Q: The target is a bacterial peptidase M23 domain-containing protein, with this sequence: MAGCIALGSLALSGSSAAAQPVHLEKALQSERQKADERQGAVQRLAERERALAGRLGEIEAHMRGAEGRIKKQEEALEGIRKEEEQFSSQLDAVRQKHDKAVEELRNILRTLWPINAQGMHEGPRLTDSWDTADRRFQWNSAAYAHARTMLENVRMQERALSGVLSRQQQIEAQVDRQLTAINADKDALLRDRLAVNARMSQVSSQKRDLESELQSILKTIQQLNYQLVSQRSRKFNAFKATLPWPVAGRIVAGYAPDGKSPRRGIGISTGEGSTVRSVFWGKVVHNDVLRGLGKVVIVYHGGNYYSLYAYLSDTTVQTGQDVEKDEPIGHTGYYPEAHGNGLYFELRFHQKPINPLLWLMPAQ

The starting minibinder is: VSEEIDALERDLEAYERIAERGEISNAGSLDVLSALHGRLWLLADESDDPRIEEIDQRIMPNALGAAARYAREQAERARQ

Modelled complex:
């Protein structure tokens, strides 16, 4: 609405155009001040978002640490379960030994009772040879000694059984305490994550509202700039066959998009470390290594037109940077098809390769 | 190649979610969007799938917006 009012005022000055540039510049200055104020507010909210994102990153790192600890505890639990299976086998073996020892003791006592009762009733026999009496005494003594040993074995097996059961209870309690503590830590981290996400959503909503206001102001600025004499947007397609070459050199690889080894651009052989320049005004949208192309800069020129500059040794621009026509963007590096220093150059329209030789200024 | 385009769309959707929530900086947005655009550039050589241009039209508004916000941040830092 405000932009339409300002444009309406300017439209009324058709035949008096010489006086309008002063009013247009004042309106532009006023709108730029509004934009600066909104931009400051947006930046303050962006700083709060960044702080919250940092805190969220810390919480997520702690959650990954807790997940790692749970995984290690689950592995330890598996080891404890295998140990409990071994204890269960040992417990069964100890129980079997215990039951066998009790059974043997029971059998010995059943055997000893008739012998002991017979000896108590008969007393010393005057007609027995002393050799017979001595052998009977030795067997009785051996049987009582064996019975005593078996009773001690039963008691020792009962102690072993009790020890195994006590150890198993301790292992189970240790596992339970560890899992409870880790789960409590996870619950606390989840609550913190939810709180930070809620705060982030609120800040993002406030920032979005201010960005909408800023976008309206920037649209007004754009309309005012359009009305200023001597400044106009340039369109890439109007400059076909007039684009400057990105680097001085000789073509060593032509545009051949169809075939077994398709080439979707041109290759240029150059001197060592030659300066590479943007062929047109635009914005850098890529400045990194791209598989099969080495170090790459991609410039967006508007209207779905792109230029690509590959096999660079270095770059002098950053992603997001505006570039002018003929602005230096880097230097040539090793280009395999040149067997030396060179540049691979591509143009695209709607992400489809187009022939750079139809767009670049004719040689000579 | 269709599966790689599916993965690129999924990664772009993941970016759009964290950006809508304000969970990424402008510098981080430029890095992620540049990487996605590079993957798209290579896939465009291998496929005529119409999703290539559709994905480009989703990436570029985000990239241009992040670039404008980042440039504003740098200009304000230079005033200090």
């Amino acid at each position: 609405m405000a932009g339409c009012i300002a444009l309406g005022s300017l439209a009324l000055s058709g035949s008096s155009a010489a006086a309008q540039p002063v009013h247009l510049e004042k309106a532009l200055q006023s709108e730029r001040q509004k934009a600066d104020e909104r931009q400051g507010a947006v930046q303050r909210l962006a700083e709060r978002e960044r702080a919250l994102a940092g805190r969220l990153g810390e919480i997520e790192a702690h959650m990954r640490g807790a997940e790692g600890r749970i995984k290690k505890q689950e592995e330890a639990l598996e080891g404890i379960r295998k140990e409990e299976e071994q204890f269960s086998s040992q417990l069964d073996a100890v129980r079997q030994k215990h039951d066998k020892a009790v059974e043997e003791l029971r059998n010995i006592l059943r055997t000893l009772w008739p012998i002991n009762a017979q000896g108590m009733h008969e007393g010393p026999r005057l007609t027995d040879s002393w050799d017979t009496a001595d052998r009977r005494f030795q067997w009785n003594s051996a049987a009582y000694a064996h019975a005593r040993t078996m009773l001690e074995n039963v008691r020792m097996q009962e102690r072993a059984l009790s020890g195994v059961l006590s150890r198993q209870q301790q292992i189970e309690a240790q596992v339970d305490r560890q899992l409870t503590a880790i789960n409590a830590d996870k619950d606390a981290l989840l609550r913190d994550r939810l709180a930070v996400n809620a705060r982030m959503s609120q800040v993002s909503s406030q920032k979005r509202d201010l960005e909408s206001e800023l976008q309206s102001i920037l649209k007004t600025i754009q309309q005012l700039n359009y009305q200023l004499v001597s400044q106009r947007s340039r369109k890439f397609n109007a400059f076909k066959a007039t684009l400057p070459w990105p680097v001085a050199g000789r073509i060593v690889a032509g545009y051949a998009p169809d075939g077994k080894s398709p080439r979707r651009g041109i290759g240029i052989s150059t001197g060592e470390g030659s300066t590479v320049r943007s062929v047109f005004w635009g914005k850098v949208v890529h400045n990194d290594v791209l598989r099969g192309l080495g170090k790459v800069v991609i410039v967006y020129h508007g209207g779905n037109y792109y230029s690509l500059y590959a096999y660079l040794s270095d770059t002098t621009v950053q992603t997001g940077q505006d570039v002018e026509k003929d602005e230096p963007i880097g230097h040539t590096g090793y280009y395999p098809e040149a067997h030396g220093n060179g540049l691979y150059f591509e143009l695209r329209f709607h992400q489809k390769p187009i022939n750079p030789l139809l767009w670049l200024m004719p040689a000579q | 190649v269709s599966e790689e385009i599916d993965a690129l769309e999924r990664d772009l959707e993941a970016y759009e979610r964290i950006a809508e929530r304000g969970e990424i900086s402008n510098a981080g947005s430029l890095d992620v969007l540049s990487a996605l655009h590079g993957r798209l550039w290579l896939l465009a050589d291998e496929s005529d799938d119409p999703r290539i241009e559709e994905i480009d039209q989703r990436i570029m508004p985000n990239a241009l917006g992040a670039a404008a916000r980042y440039a504003r941040e740098q200009a304000e830092r230079a005033r200090q």

A: All the structures and effects described here are computed predictions about the binding interface, not measurements.

Q: What is the net effect on binding when the starting design takes the swap Val1→Thr?

A: No net effect is predicted. Neither valine nor threonine makes lasting contact with the target from this loop at the binder's tip. The starting sequence remains the working design.

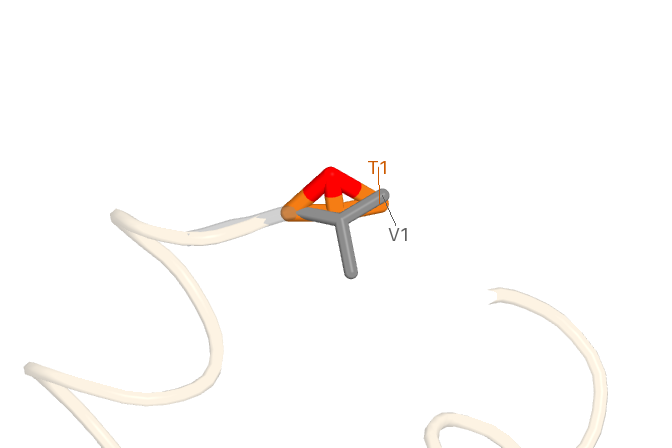
Val1→Thr, with no target residue near enough to draw; in the close-ups, old side chains are gray, new ones orange and target residues blue. Throughout, dashed lines are the polar contacts of just the one model drawn; some don't hold up in repeat predictions, and the text doesn't count them.

Q: Suppose Ala68→Glu were present. Would this become a poorer binder?

A: No, a better one, by prediction. Alanine, on the binder's third helix, has no steady partner. The longer, negatively charged glutamate forms a salt bridge with target Arg32, which probably explains the gain. Glu68 joins the working design.

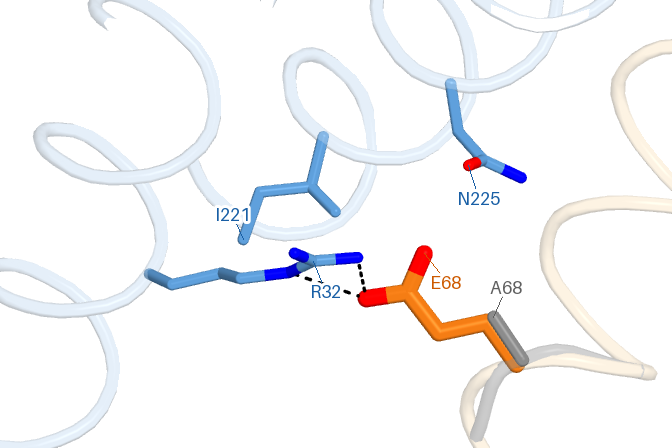
Ala68→Glu, with target Arg32, Ile221 and Asn225.

Q: Were the binder to carry Glu53→Leu, how would it fare?

A: Likely far worse than the working design. Glu53, also on the third helix, lies against target His350 and hydrogen-bonds to it. Leucine cannot make that bond, but the variant has no reliably predicted placement on the target, so the cause is uncertain. Glu53 stays.

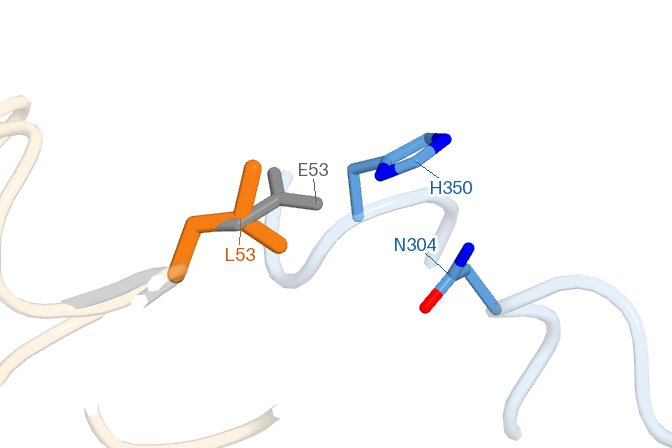
Glu53→Leu, laid onto the working design's pose, with target Asn304 and His350.

Q: Does Glu53→Phe improve binding?

A: No, it makes predicted binding much worse. An aromatic ring could in principle lie against target His350, though without glutamate's hydrogen bond. Again the complex is too uncertain to offer contacts that explain the drop, and the swap is discarded.

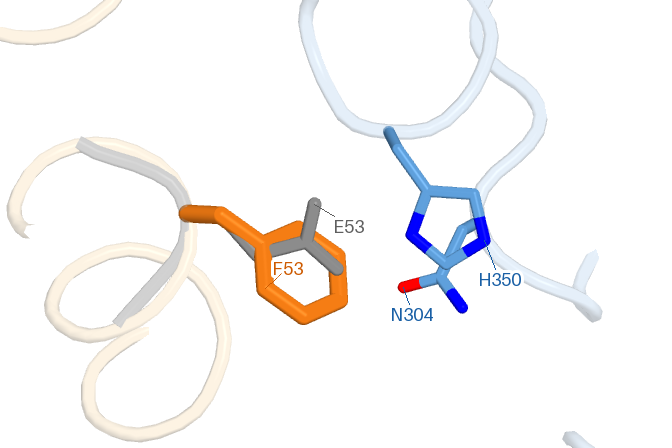
Glu53→Phe, laid onto the working design's pose, with target Asn304 and His350.

Q: If the binder carried Ser34→Met, would its binding get stronger?

A: No, it is expected to weaken sharply. Ser34, on the second helix, hydrogen-bonds to target His286 and to the backbone of target Val285. Methionine rests against target His286, Asn287 and Asp288, but only the bond from its own backbone to His286 survives. Binder Leu30 also loses touch with target Thr319. A small hydroxyl group seems to suit this strand better than a long, nonpolar chain, so Ser34 stays.

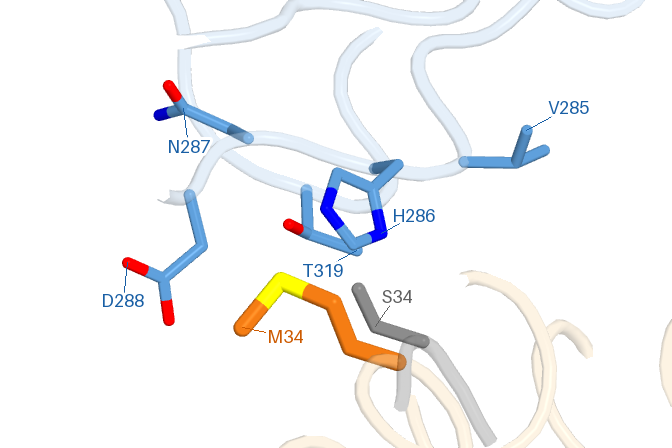
Ser34→Met, with target Val285, His286, Asn287, Asp288 and Thr319.

Q: Is the His37→Phe variant a stronger binder than the working design?

A: Yes, it is predicted to be stronger. On the second helix, His37 sits against target Ile298 and Tyr306 and hydrogen-bonds to target Gln351. Phenylalanine keeps the first two partners and adds target Val285. Its bond to Gln351 is gone, as is the one from binder Asp56, but fuller coverage of this hydrophobic patch apparently outweighs them. The working design now carries Phe37 and Glu68.

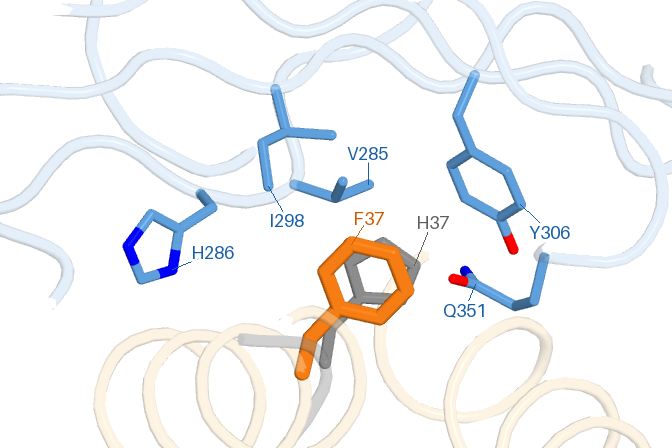
His37→Phe, with target Val285, His286, Ile298, Tyr306 and Gln351.

Q: What is the net effect of Asp56→Lys?

A: A net loss in predicted binding. Asp56, on the third helix, hydrogen-bonds to target Tyr306 and nestles against it and Gln351. Lysine still touches both, but bonds to target Asn304 instead. Binder Trp41 also loses target Leu290, and binder Ile52 loses Gln351. The longer, positive side chain may unsettle the surrounding fit. Asp56 stays.

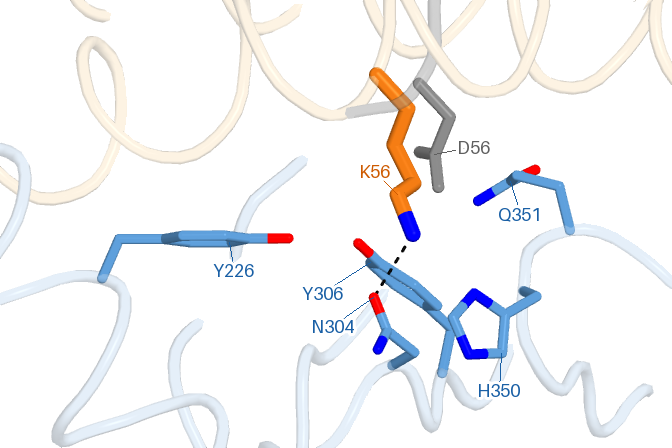
Asp56→Lys, with target Tyr226, Asn304, Tyr306, His350 and Gln351.

Q: Suppose Ala67→Gly were present. Would binding be poorer?

A: No, the model rates it about as good as before. Alanine, on the third helix, meets target Lys283 and Gly320, while glycine only grazes Gly320. The methyl group evidently adds little, and the working design is unchanged.

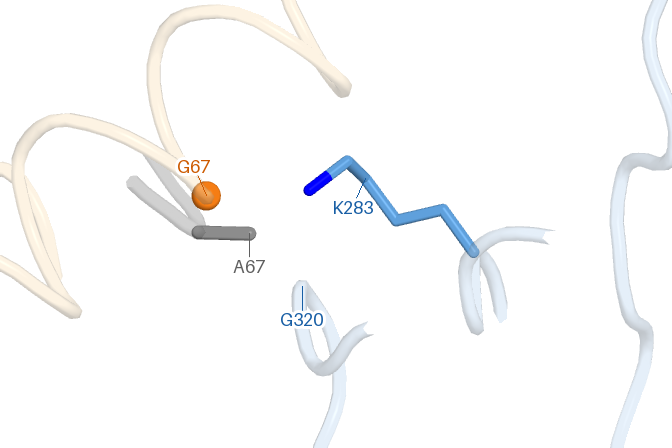
Ala67→Gly, with target Lys283 and Gly320.

Q: How would a binder carrying Ala44→Leu fare?

A: Far worse than the working design, in the prediction. Ala44, on the second helix, just brushes target Arg348 and Gln351. Leucine presses against Gln351, but other contacts disappear: binder Trp41 with target Leu290, binder Ile52 with target Gln351, and binder Glu53 with target His350. The extra bulk may wedge the surfaces apart. Ala44 stays.

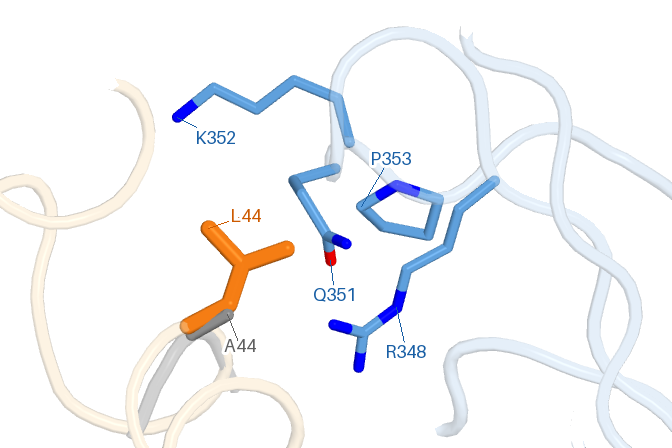
Ala44→Leu, with target Arg348, Gln351, Lys352 and Pro353.

Q: Does Leu30→Phe improve binding?

A: No, modelled binding becomes much worse. Leu30, on the second helix, leans on target Thr319. Phenylalanine also reaches target Gly320, and binder Asp56 regains its bond to target Gln351. However, binder Ala67 loses Gly320 and binder Leu64 loses target Tyr300, suggesting that the ring crowds the third helix aside. Leu30 stays.

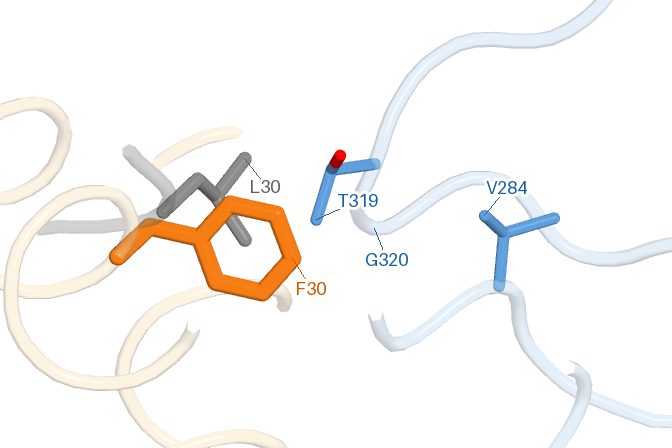
Leu30→Phe, with target Val284, Thr319 and Gly320.

Q: With Asp56→Asn, would binding get stronger?

A: No, it is expected to stay about the same. Asparagine is close to aspartate in size and keeps the hydrogen bond to target Tyr306, though it no longer lies snugly against the ring. It adds a bond to target Gln351, and binder Gln57 forms one to target Asn304. Taken with the lysine result, this suggests that a short polar side chain matters more here than negative charge. The working design keeps Asp56.

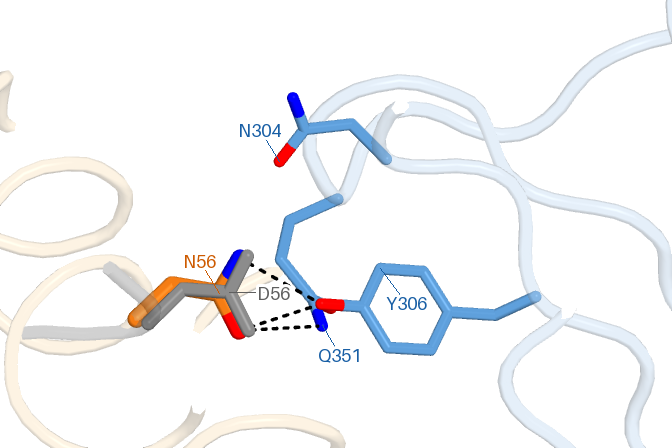
Asp56→Asn, with target Asn304, Tyr306 and Gln351.

Q: Now that Phe37 is present, is the Ser34→Met variant stronger than the working design?

A: No, it is predicted to be weaker. Methionine touches target His286, Asn287, Asp288 and Thr319, but keeps none of serine's hydrogen bonds. Binder Leu30 again loses Thr319, and binder Leu64 loses target Val229. In both backgrounds, broader contact seems a poor trade for serine's bonds, so Ser34 stays.

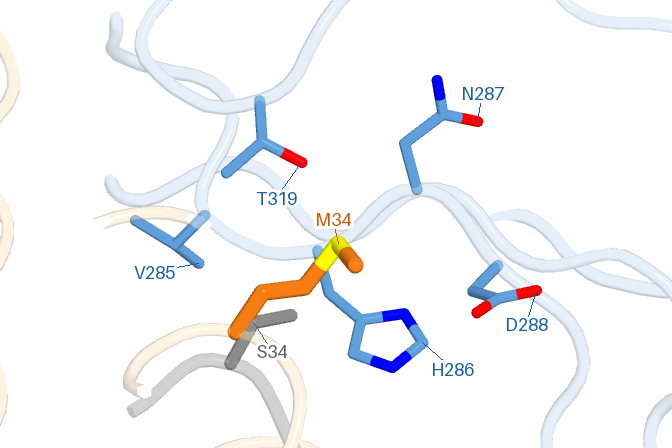
Ser34→Met in the Phe37 background, with target Val285, His286, Asn287, Asp288 and Thr319.

Q: What is the net effect of Asn62→Ile?

A: None, by prediction. Either side chain only skims target Gln222 from the third helix. Hydrogen bonds appear elsewhere, from binder Asp56 to target Gln351 and from binder Gln57 to target Tyr226 and Asn304, yet bring no overall gain. Asn62 stays.

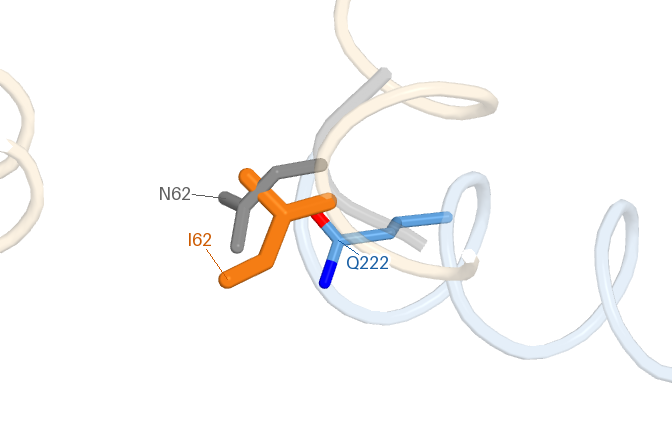
Asn62→Ile, with target Gln222.

Q: Suppose Glu53→Phe were present alongside Phe37. Would this be a poorer binder?

A: No, it is modelled as about as good as the working design. The ring gives up glutamate's hydrogen bond to target His350 but lies against that residue and target Asn304. Binder Asp56 and Gln57 gain bonds to target Gln351 and Asn304 respectively, while binder Trp41 loses target Leu290. So the His350 bond is not always essential. Phe37 may steady the complex enough to tolerate this swap, though the contacts do not establish that. Glu53 stays.

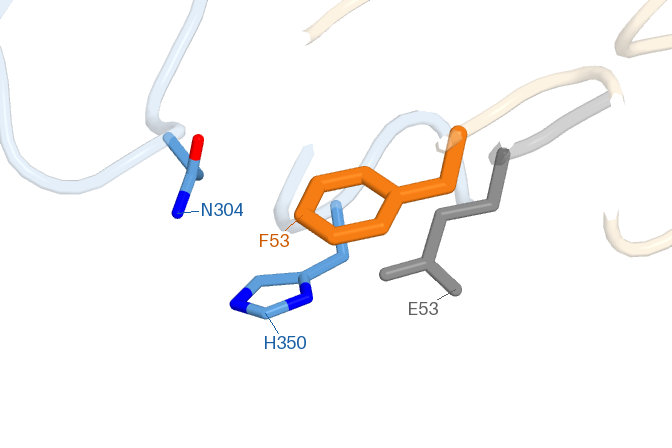
Glu53→Phe in the Phe37 background, with target Asn304 and His350.

Q: Were the binder to carry Trp41→Asn, how would it fare?

A: Likely far worse than the working design. From the second helix, Trp41 spreads across target Leu290, Ile298, Tyr306, Leu308, Glu346 and Arg348, and its backbone hydrogen-bonds to Arg348. With asparagine, no dependable binding arrangement is predicted, plausibly because a small polar group cannot fill that largely hydrophobic site. Trp41 stays.

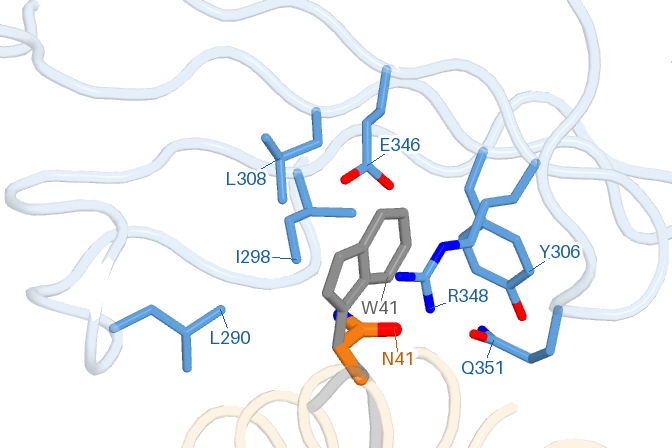
Trp41→Asn, laid onto the working design's pose, with target Leu290, Ile298, Tyr306, Leu308, Glu346, Arg348 and Gln351.

Q: Which design is best overall?

A: The one with His37→Phe/Ala68→Glu, which has a confidently modelled interface and is predicted to bind far better than the start. Its sequence is: VSEEIDALERDLEAYERIAERGEISNAGSLDVLSALFGRLWLLADESDDPRIEEIDQRIMPNALGAAERYAREQAERARQ

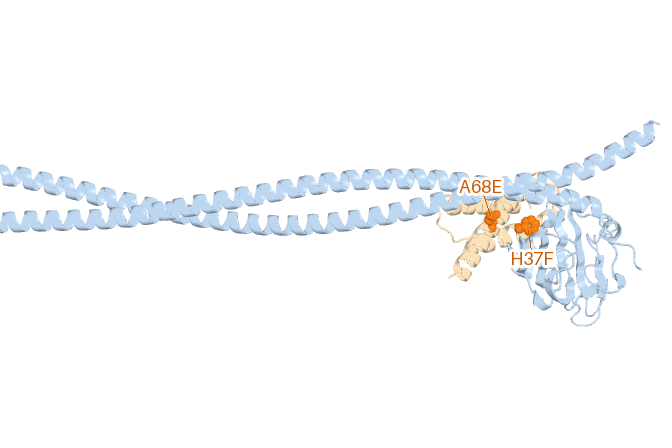
The whole final complex, with the target pale blue, the binder pale orange and the changed side chains, Phe37 and Glu68, as orange spheres.

Q: What does this target want from a binder?

A: The predictions favor large aromatic side chains at binder positions 37 and 41, covering the target's hydrophobic strand surface around Val285, Ile298, Tyr306 and Leu308. Binder Met60 and Leu64, never varied, extend the nonpolar contact to target Tyr226 and Tyr300.

Around that core, they favor serine at binder position 34 for target Val285 and His286, a short polar residue at 56 for target Tyr306, and glutamate at 68 for target Arg32. Glutamate is the safest choice tried at 53, beside target His350. Binder Asp45 and Asp48, also untested, form salt bridges, the former with target Arg264 and Arg348 and the latter with target Lys352.

They disfavor added bulk at binder positions 30, 34 and 44, lysine at 56, and a small polar replacement for Trp41. The swaps tried at 1, 62 and 67 make little predicted difference.